# Design review of a minibinder against a TonB family protein

Target, a TonB family protein from Paludibacterium: MDDWVNKMERIGALNYPQEVRSQGLSGGPTLSVVINADGSLAALRVTISSHNATLDAAAEKIVRAAAPFAPFPPALAAQAQSLEIRRKWHFTTGNDLSVQ

Starting binder: SEKVRVFPVSVRLRLEDGSLIDAKVAIFLYESGRIEIESTYNKDFAEFIKNNVAFAAQMESYEIVDEEKAEKIKSEFRQ

The predicted pose of the binder on its target:
Amino acid sequence: MDDWVNKMERIGALNYPQEVRSQGLSGGPTLSVVINADGSLAALRVTISSHNATLDAAAEKIVRAAAPFAPFPPALAAQAQSLEIRRKWHFTTGNDLSVQ
Amino acid sequence: SEKVRVFPVSVRLRLEDGSLIDAKVAIFLYESGRIEIESTYNKDFAEFIKNNVAFAAQMESYEIVDEEKAEKIKSEFRQ
């Protein structure tokens, strides 16, 4: 069993950029992240801007820093060439991993 | 009862023939550290999500439920 809770807390703390926190910014963009079967980042787009270039750039920076991702398991790689995750990112002032 | 954080994840898979399907995953994080994953596609997809913990830490929302509700949510994926 993975110690997943500890990993999430550590990754969240490392990936919450200092400039976002120090400027008291909140909100975030909607990103489209496309990952190839080998784990490489195929595409990264801001599909809906937060209307704050600092927030948009911070979210993009976090995704690029996380690449490359783990490759698809062999059974999945046999079925699919890539996947797209579209998620709205939300940075909050003063509240890191305790979001509701 | 033990609190459980439930993270819904929606993805779109591009299959080898170029076709697209939508898949859903729910990640269940127990206070004890136990992790369970349910998926509408298959467990290989769920394992990919688990192995990419960076995305899990970037999720903007989760629901906190008790164990009884967590088991109800899991059963809905198995139908």

All structures and outcomes here are computed predictions, not measurements.

(1) With S61N, the binder is expected to bind the target much as before. Neither serine nor asparagine at this loop position keeps a contact with the target, so the swap between small polar residues probably matters little. Binder E60 gains a hydrogen bond to the backbone of target K88, but the starting design remains the incumbent.

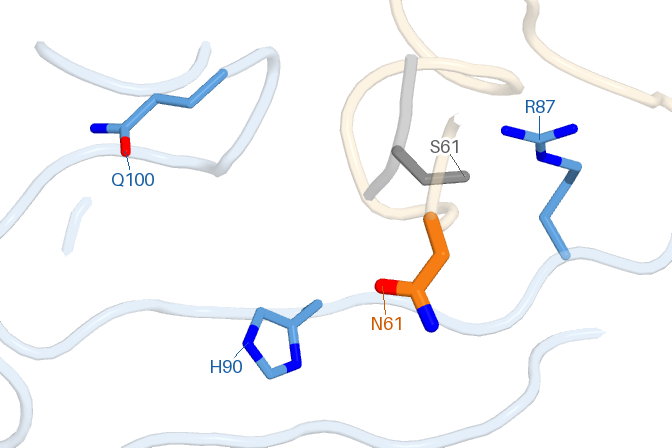
S61N near target R87, H90 and Q100, with the old side chain in gray, the new one in orange and target residues in blue. Dashes in these pictures mark polar contacts in a single prediction; only those that persist from model to model count as bonds in the text.

(2) Versus the incumbent, the Y62R variant is predicted to be about as good a binder. The loop tyrosine rests against target V99 and hydrogen-bonds to its backbone, whereas arginine finds no lasting partner. That contact appears dispensable, and the incumbent stands.

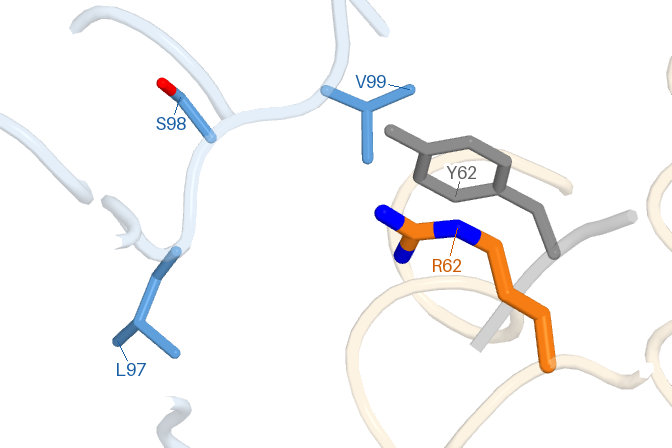
Y62R beside target L97, S98 and V99.

(3) If D44W is made, predicted binding is poorer. The aspartate in helix 1 lies against target A75 and L76, and with tryptophan the binder cannot be placed reliably. The large ring may not fit beside this target helix, though there are no dependable contacts to confirm it. D44 stays.

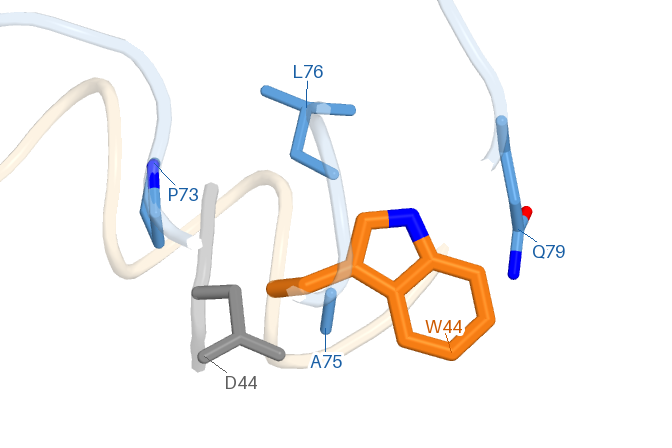
D44W with target P73, A75, L76 and Q79.

(4) Applied to this binder, R12V/A54E is predicted to be neutral for binding. Position 12 in strand 1 keeps its main-chain hydrogen bond with target E84, which needs no particular side chain. In helix 1, alanine only grazes target I11, while glutamate reaches target W4, K7 and M8 and forms a salt bridge with K7. Binder F55 loses target I85. Gains and losses may cancel, and neither mutation is kept.

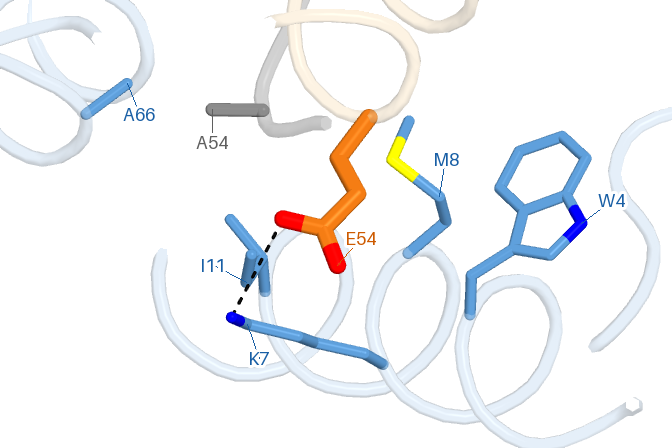
A54E among target W4, K7, M8 and I11.

(5) With Q58Y, the modelled binder holds the target about as well as before. The loop glutamine touches target W89. Tyrosine keeps that contact, adds target G12, Y16, I62 and F91, and hydrogen-bonds to the G12 backbone. The contacts do not explain why this wider footprint brings no advantage, and Q58 stays.

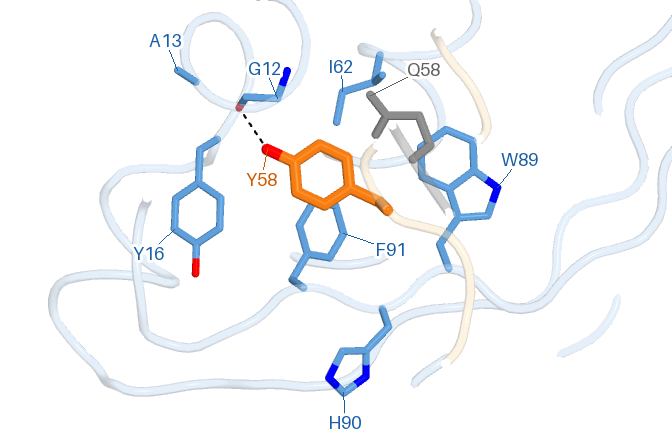
Q58Y with target G12, Y16, I62, W89 and F91.

(6) Against the incumbent, V9L/D44S is predicted to be the stronger binder. In strand 1, leucine settles against target R87, which valine hardly reaches. Serine keeps the aspartate's contacts with target A75 and L76, while binder F45 gains target L76 and binder F55 loses target I85. Longer reach at 9 or a small uncharged residue at 44 could be responsible, but the pair does not separate them. Both are carried forward.

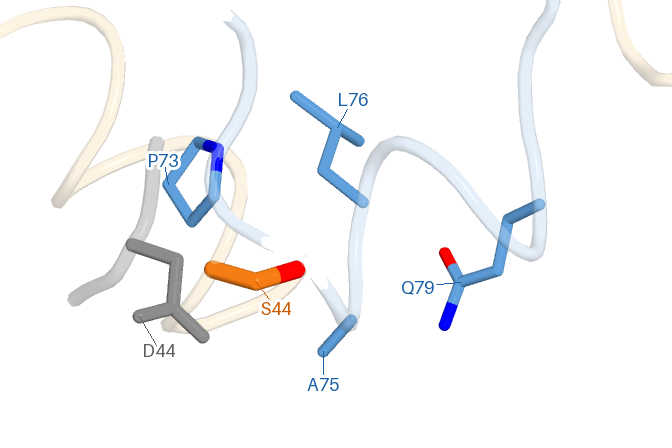
D44S beside target P73, A75, L76 and Q79.

(7) If F45E is made, binding is expected to be poorer. The phenylalanine in helix 1 leans on target L76, and glutamate all but loses that contact. Binder E16 and E47 also let go of target A80 and P73, respectively. A carboxylate is probably a poor substitute for a ring on this nonpolar patch, and F45 is retained.

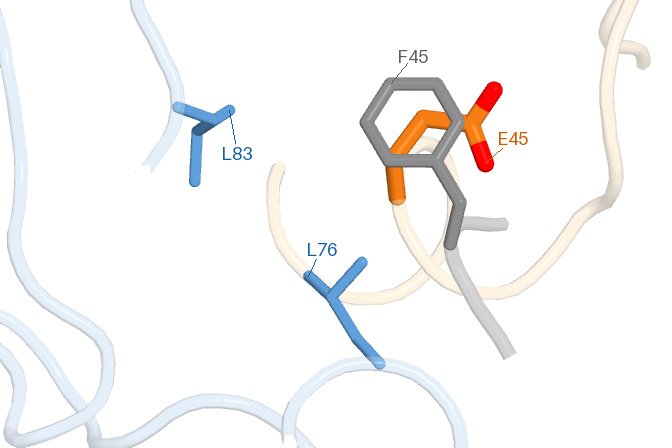
F45E with target L76 and L83.

(8) A54Y is predicted to be neutral for binding the target. In the current incumbent, this helix 1 alanine only skims target W4, K7 and M8, whereas tyrosine lies against W4, K7 and I11. As with glutamate earlier, more contact brings no clear benefit, which suggests a tolerant position. The incumbent is unchanged.

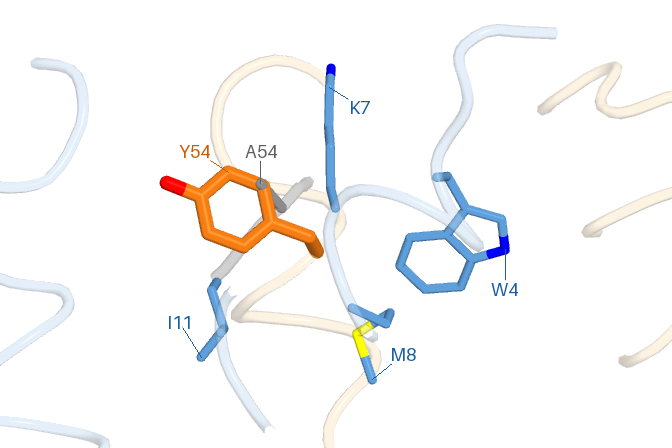
A54Y among target W4, K7, M8 and I11.

(9) With N51W, the binder is predicted to bind far less avidly. The helix 1 asparagine sits at the fringe of target A70 and P73, while tryptophan merely brushes target D3. Binder S44 also loses target A75 and L76, so the bulky ring may disturb how the helix seats. The mutation is dropped.

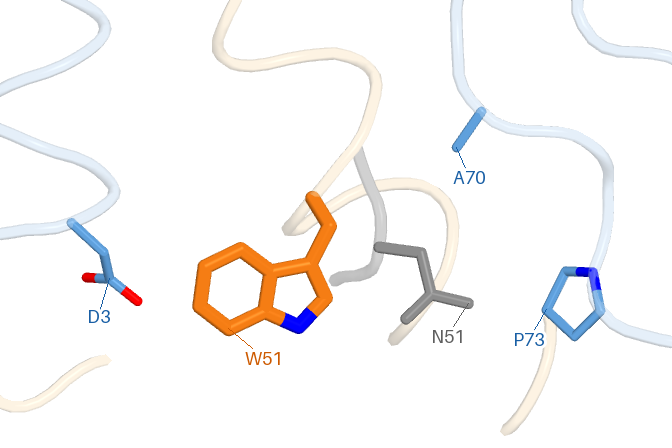
N51W with target D3, A70 and P73.

(10) Versus the incumbent, P8I/M59L is computed to be the weaker binder. In strand 1, a glancing proline contact with target R87 becomes a backbone hydrogen bond from isoleucine. In the loop, methionine touches target R87 and W89, but leucine keeps only W89. The cost could come from losing proline's rigidity or from leucine's branched shape, and neither mutation is kept.

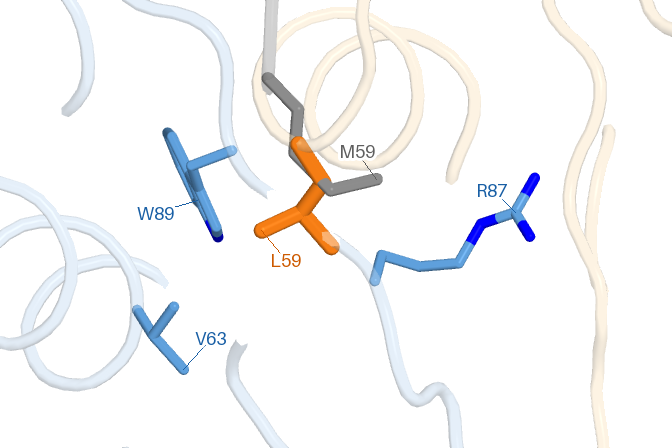
M59L near target V63, R87 and W89.

(11) If M59A is made, predicted binding is better. Alanine stays against target R87 and gives up methionine's contact with W89, so the contacts alone do not explain the gain. One possibility is that a small side chain lets the loop settle more easily against the target. This variant becomes the incumbent.

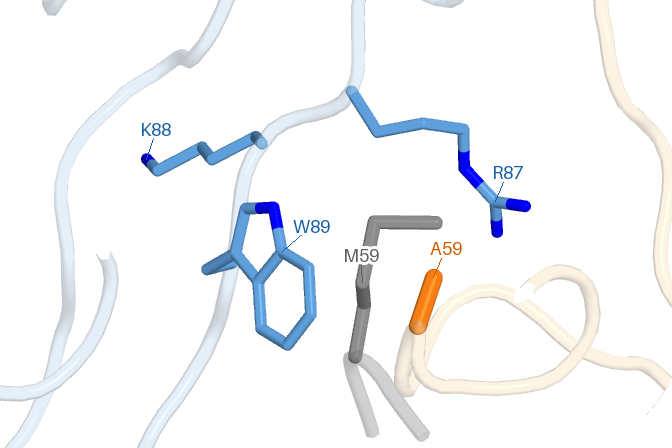
M59A beside target R87, K88 and W89.

(12) Applied to the new incumbent, E16A is predicted to be neutral for binding. This loop residue loses its packing against target Q79 and a backbone hydrogen bond to target Q81, yet keeps its main-chain pairing with Q79. The glutamate side chain seems to contribute little. The mutation is not adopted.

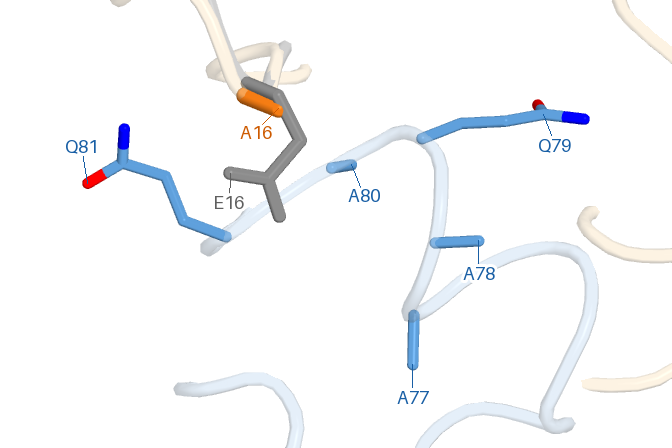
E16A with target Q79, A80 and Q81.

(13) With E60M, the binder is expected to bind more avidly. The loop glutamate scarcely meets target H90, whereas methionine lies along target R87, which binder L9 now releases. Binder A59 gains a main-chain hydrogen bond with target H90, binder Q58 a backbone hydrogen bond to target R87, and binder F48 a contact with target P71. A flexible nonpolar chain plausibly suits the arginine's aliphatic stem and helps align the loop. E60M is carried forward.

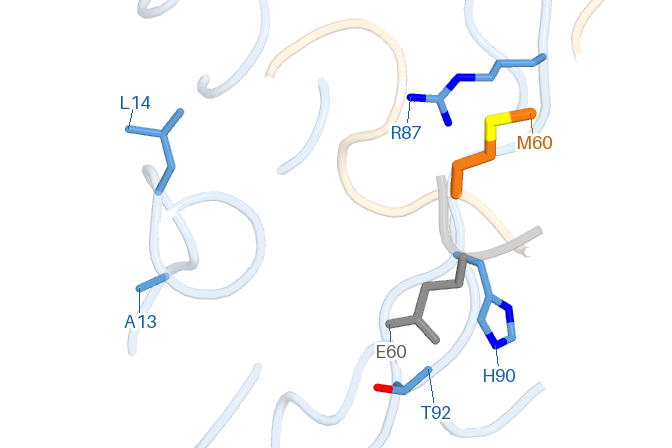
E60M near target R87, H90 and T92.

(14) Compared with the incumbent, I35E is predicted to be a far weaker binder. This strand 3 isoleucine touches target W4 in the starting design but has no persistent target contact in the incumbent. With glutamate, no reliable bound arrangement emerges. A charge here may disrupt the binder's own hydrophobic packing, though the contacts cannot establish this. I35 stays.

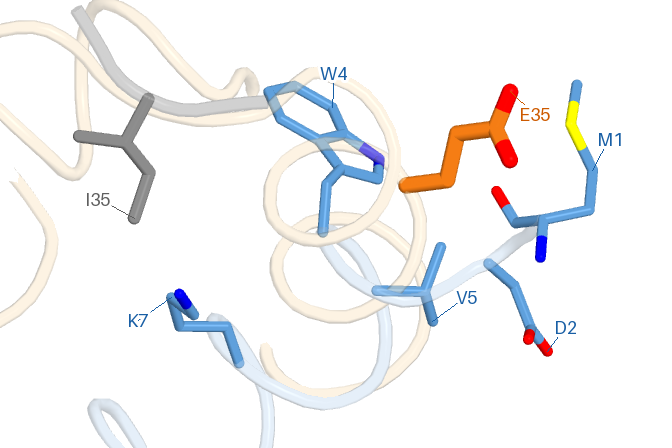
I35E, laid onto the earlier design's pose, near target M1, W4, V5 and K7.

(15) If E16Y is made, binding is expected to be comparable. Tyrosine preserves the main-chain bond with target Q79, spreads across target A78 to Q81 and hydrogen-bonds to the backbone of A77, while the bond to Q81 goes. Taken with E16A, this suggests that side-chain size matters little here. The incumbent stands.

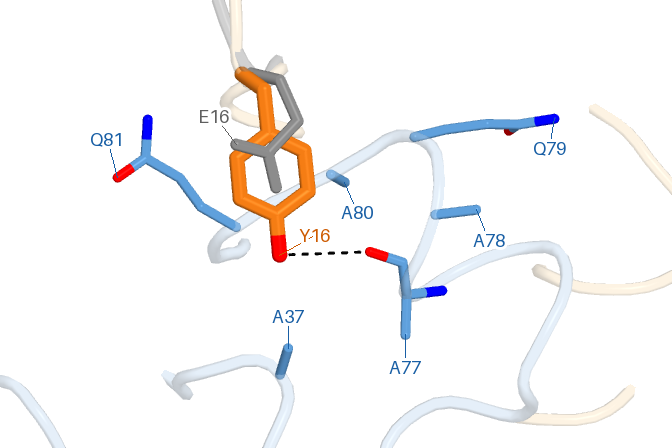
E16Y alongside target A77 through Q81.

(16) R5K is predicted to be neutral for binding. Both residues rest against target W4 from strand 1. Each offers the indole ring a long chain with a positive tip, which probably makes them interchangeable. R5 is retained.

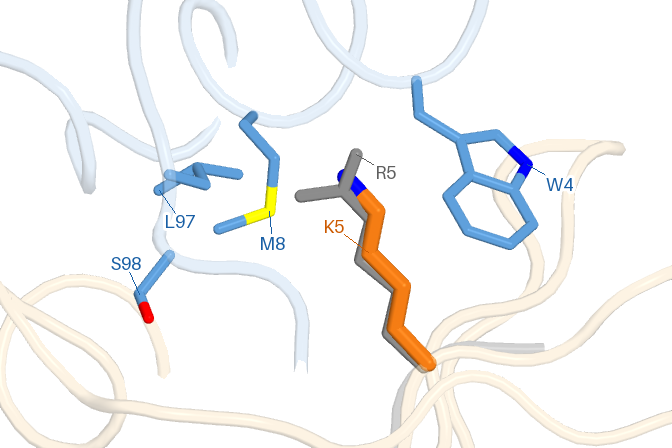
R5K with target W4 and M8.

(17) With F45Y/Q58R, the modelled binder holds the target far less avidly, and its pose shifts. Tyrosine still meets target L76, but neighboring binder S44 loses both its packing and its hydrogen bond there. Arginine trades glutamine's contacts with target R87 and W89 for G12, A13 and L97, and comes close to target R21. Repulsion between the arginines may contribute, as may the added hydroxyl at 45. Neither mutation is isolated, and neither is kept.

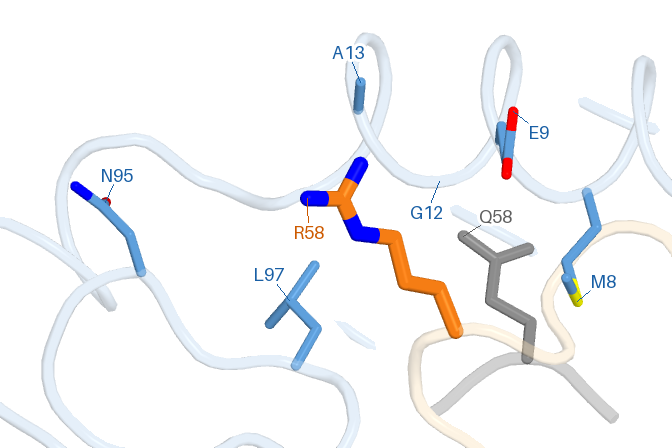
Q58R, with the old binder laid onto the new pose, near target G12, A13 and L97.

(18) Versus the incumbent, E16K/G18Y is predicted to be a similarly good binder. Lysine keeps the main-chain bond with target Q79, touches target A78 and A80, and hydrogen-bonds to the A77 backbone. In strand 2, tyrosine covers target Q81, which glycine hardly reaches. This edge appears to tolerate both charge reversal and bulk, and the incumbent is unchanged.

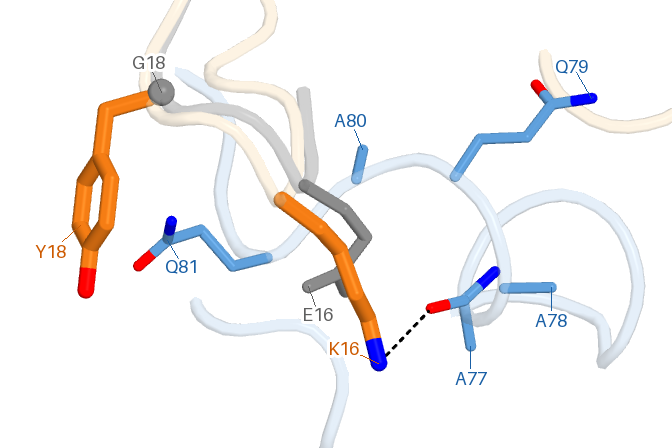
E16K/G18Y beside target A77 through Q81.

(19) If Q58F is made, predicted binding is comparable. Phenylalanine retains the backbone hydrogen bond to target R87 and the contact with W89, and adds target M8, G12, I62 and L97. Binder F48 loses target P71 and binder A59 loses target F91, which may offset the additions. Like tyrosine, this ring fits without a clear benefit, so Q58 stays.

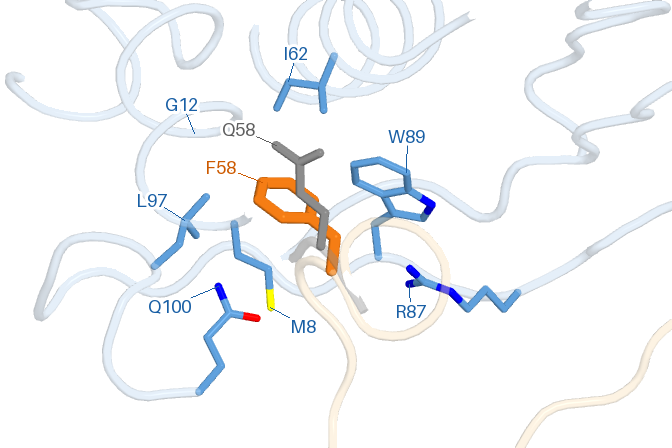
Q58F among target M8, G12, I62, R87, W89 and L97.

The best design in the series is variant 13, which carries V9L/D44S/M59A/E60M and is predicted to bind far better than the start, with a confidently modelled interface.

Final binder: SEKVRVFPLSVRLRLEDGSLIDAKVAIFLYESGRIEIESTYNKSFAEFIKNNVAFAAQAMSYEIVDEEKAEKIKSEFRQ

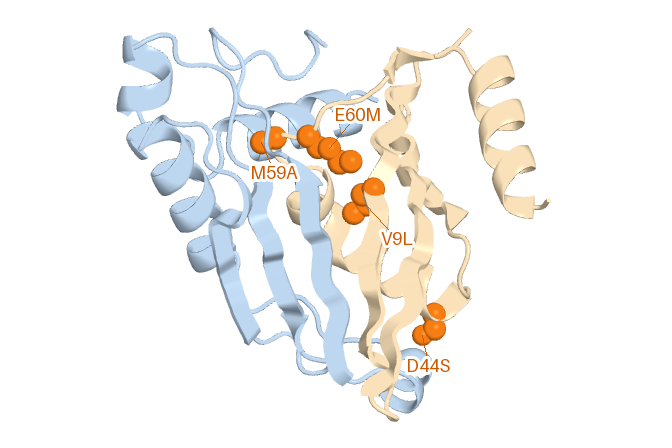
The final complex, with the target in pale blue, the binder in pale orange and the V9L/D44S/M59A/E60M side chains as orange spheres.

The predictions favor a binder that combines strand pairing with a nonpolar helix face. Binder R12, R14 and E16 pair through their backbones with target E84, S82, Q81 and Q79, while binder V11 and L13 cover target L83, with V11 also reaching I85. Helix 1 supplies aromatic rings: F45 meets target L76, F48 sits among target I35, P71, F72, P73, L76 and L83, and F55 among target V33, V63, A66, F69 and W89. Around them, binder Y41 and N42 hydrogen-bond to target Q79, binder N52 bonds to the target A70 backbone, and binder R5 and L29 flank target W4. Many of these roles, including those of F48 and F55, rest on modelled contacts alone.

In the binder loop facing target R87 to F91, the predictions favor a small residue at 59 and a flexible nonpolar one at 60. They also favor leucine at 9 together with serine at 44. Binder positions 12, 16, 18, 54, 61 and 62 tolerate the substitutions tried, as 5 does lysine and 58 does aromatic rings, but extra contacts there bring no clear predicted gain. The changes to avoid are glutamate at the hydrophobic binder positions 35 and 45, tryptophan at 44 or 51, and the combinations P8I/M59L and F45Y/Q58R.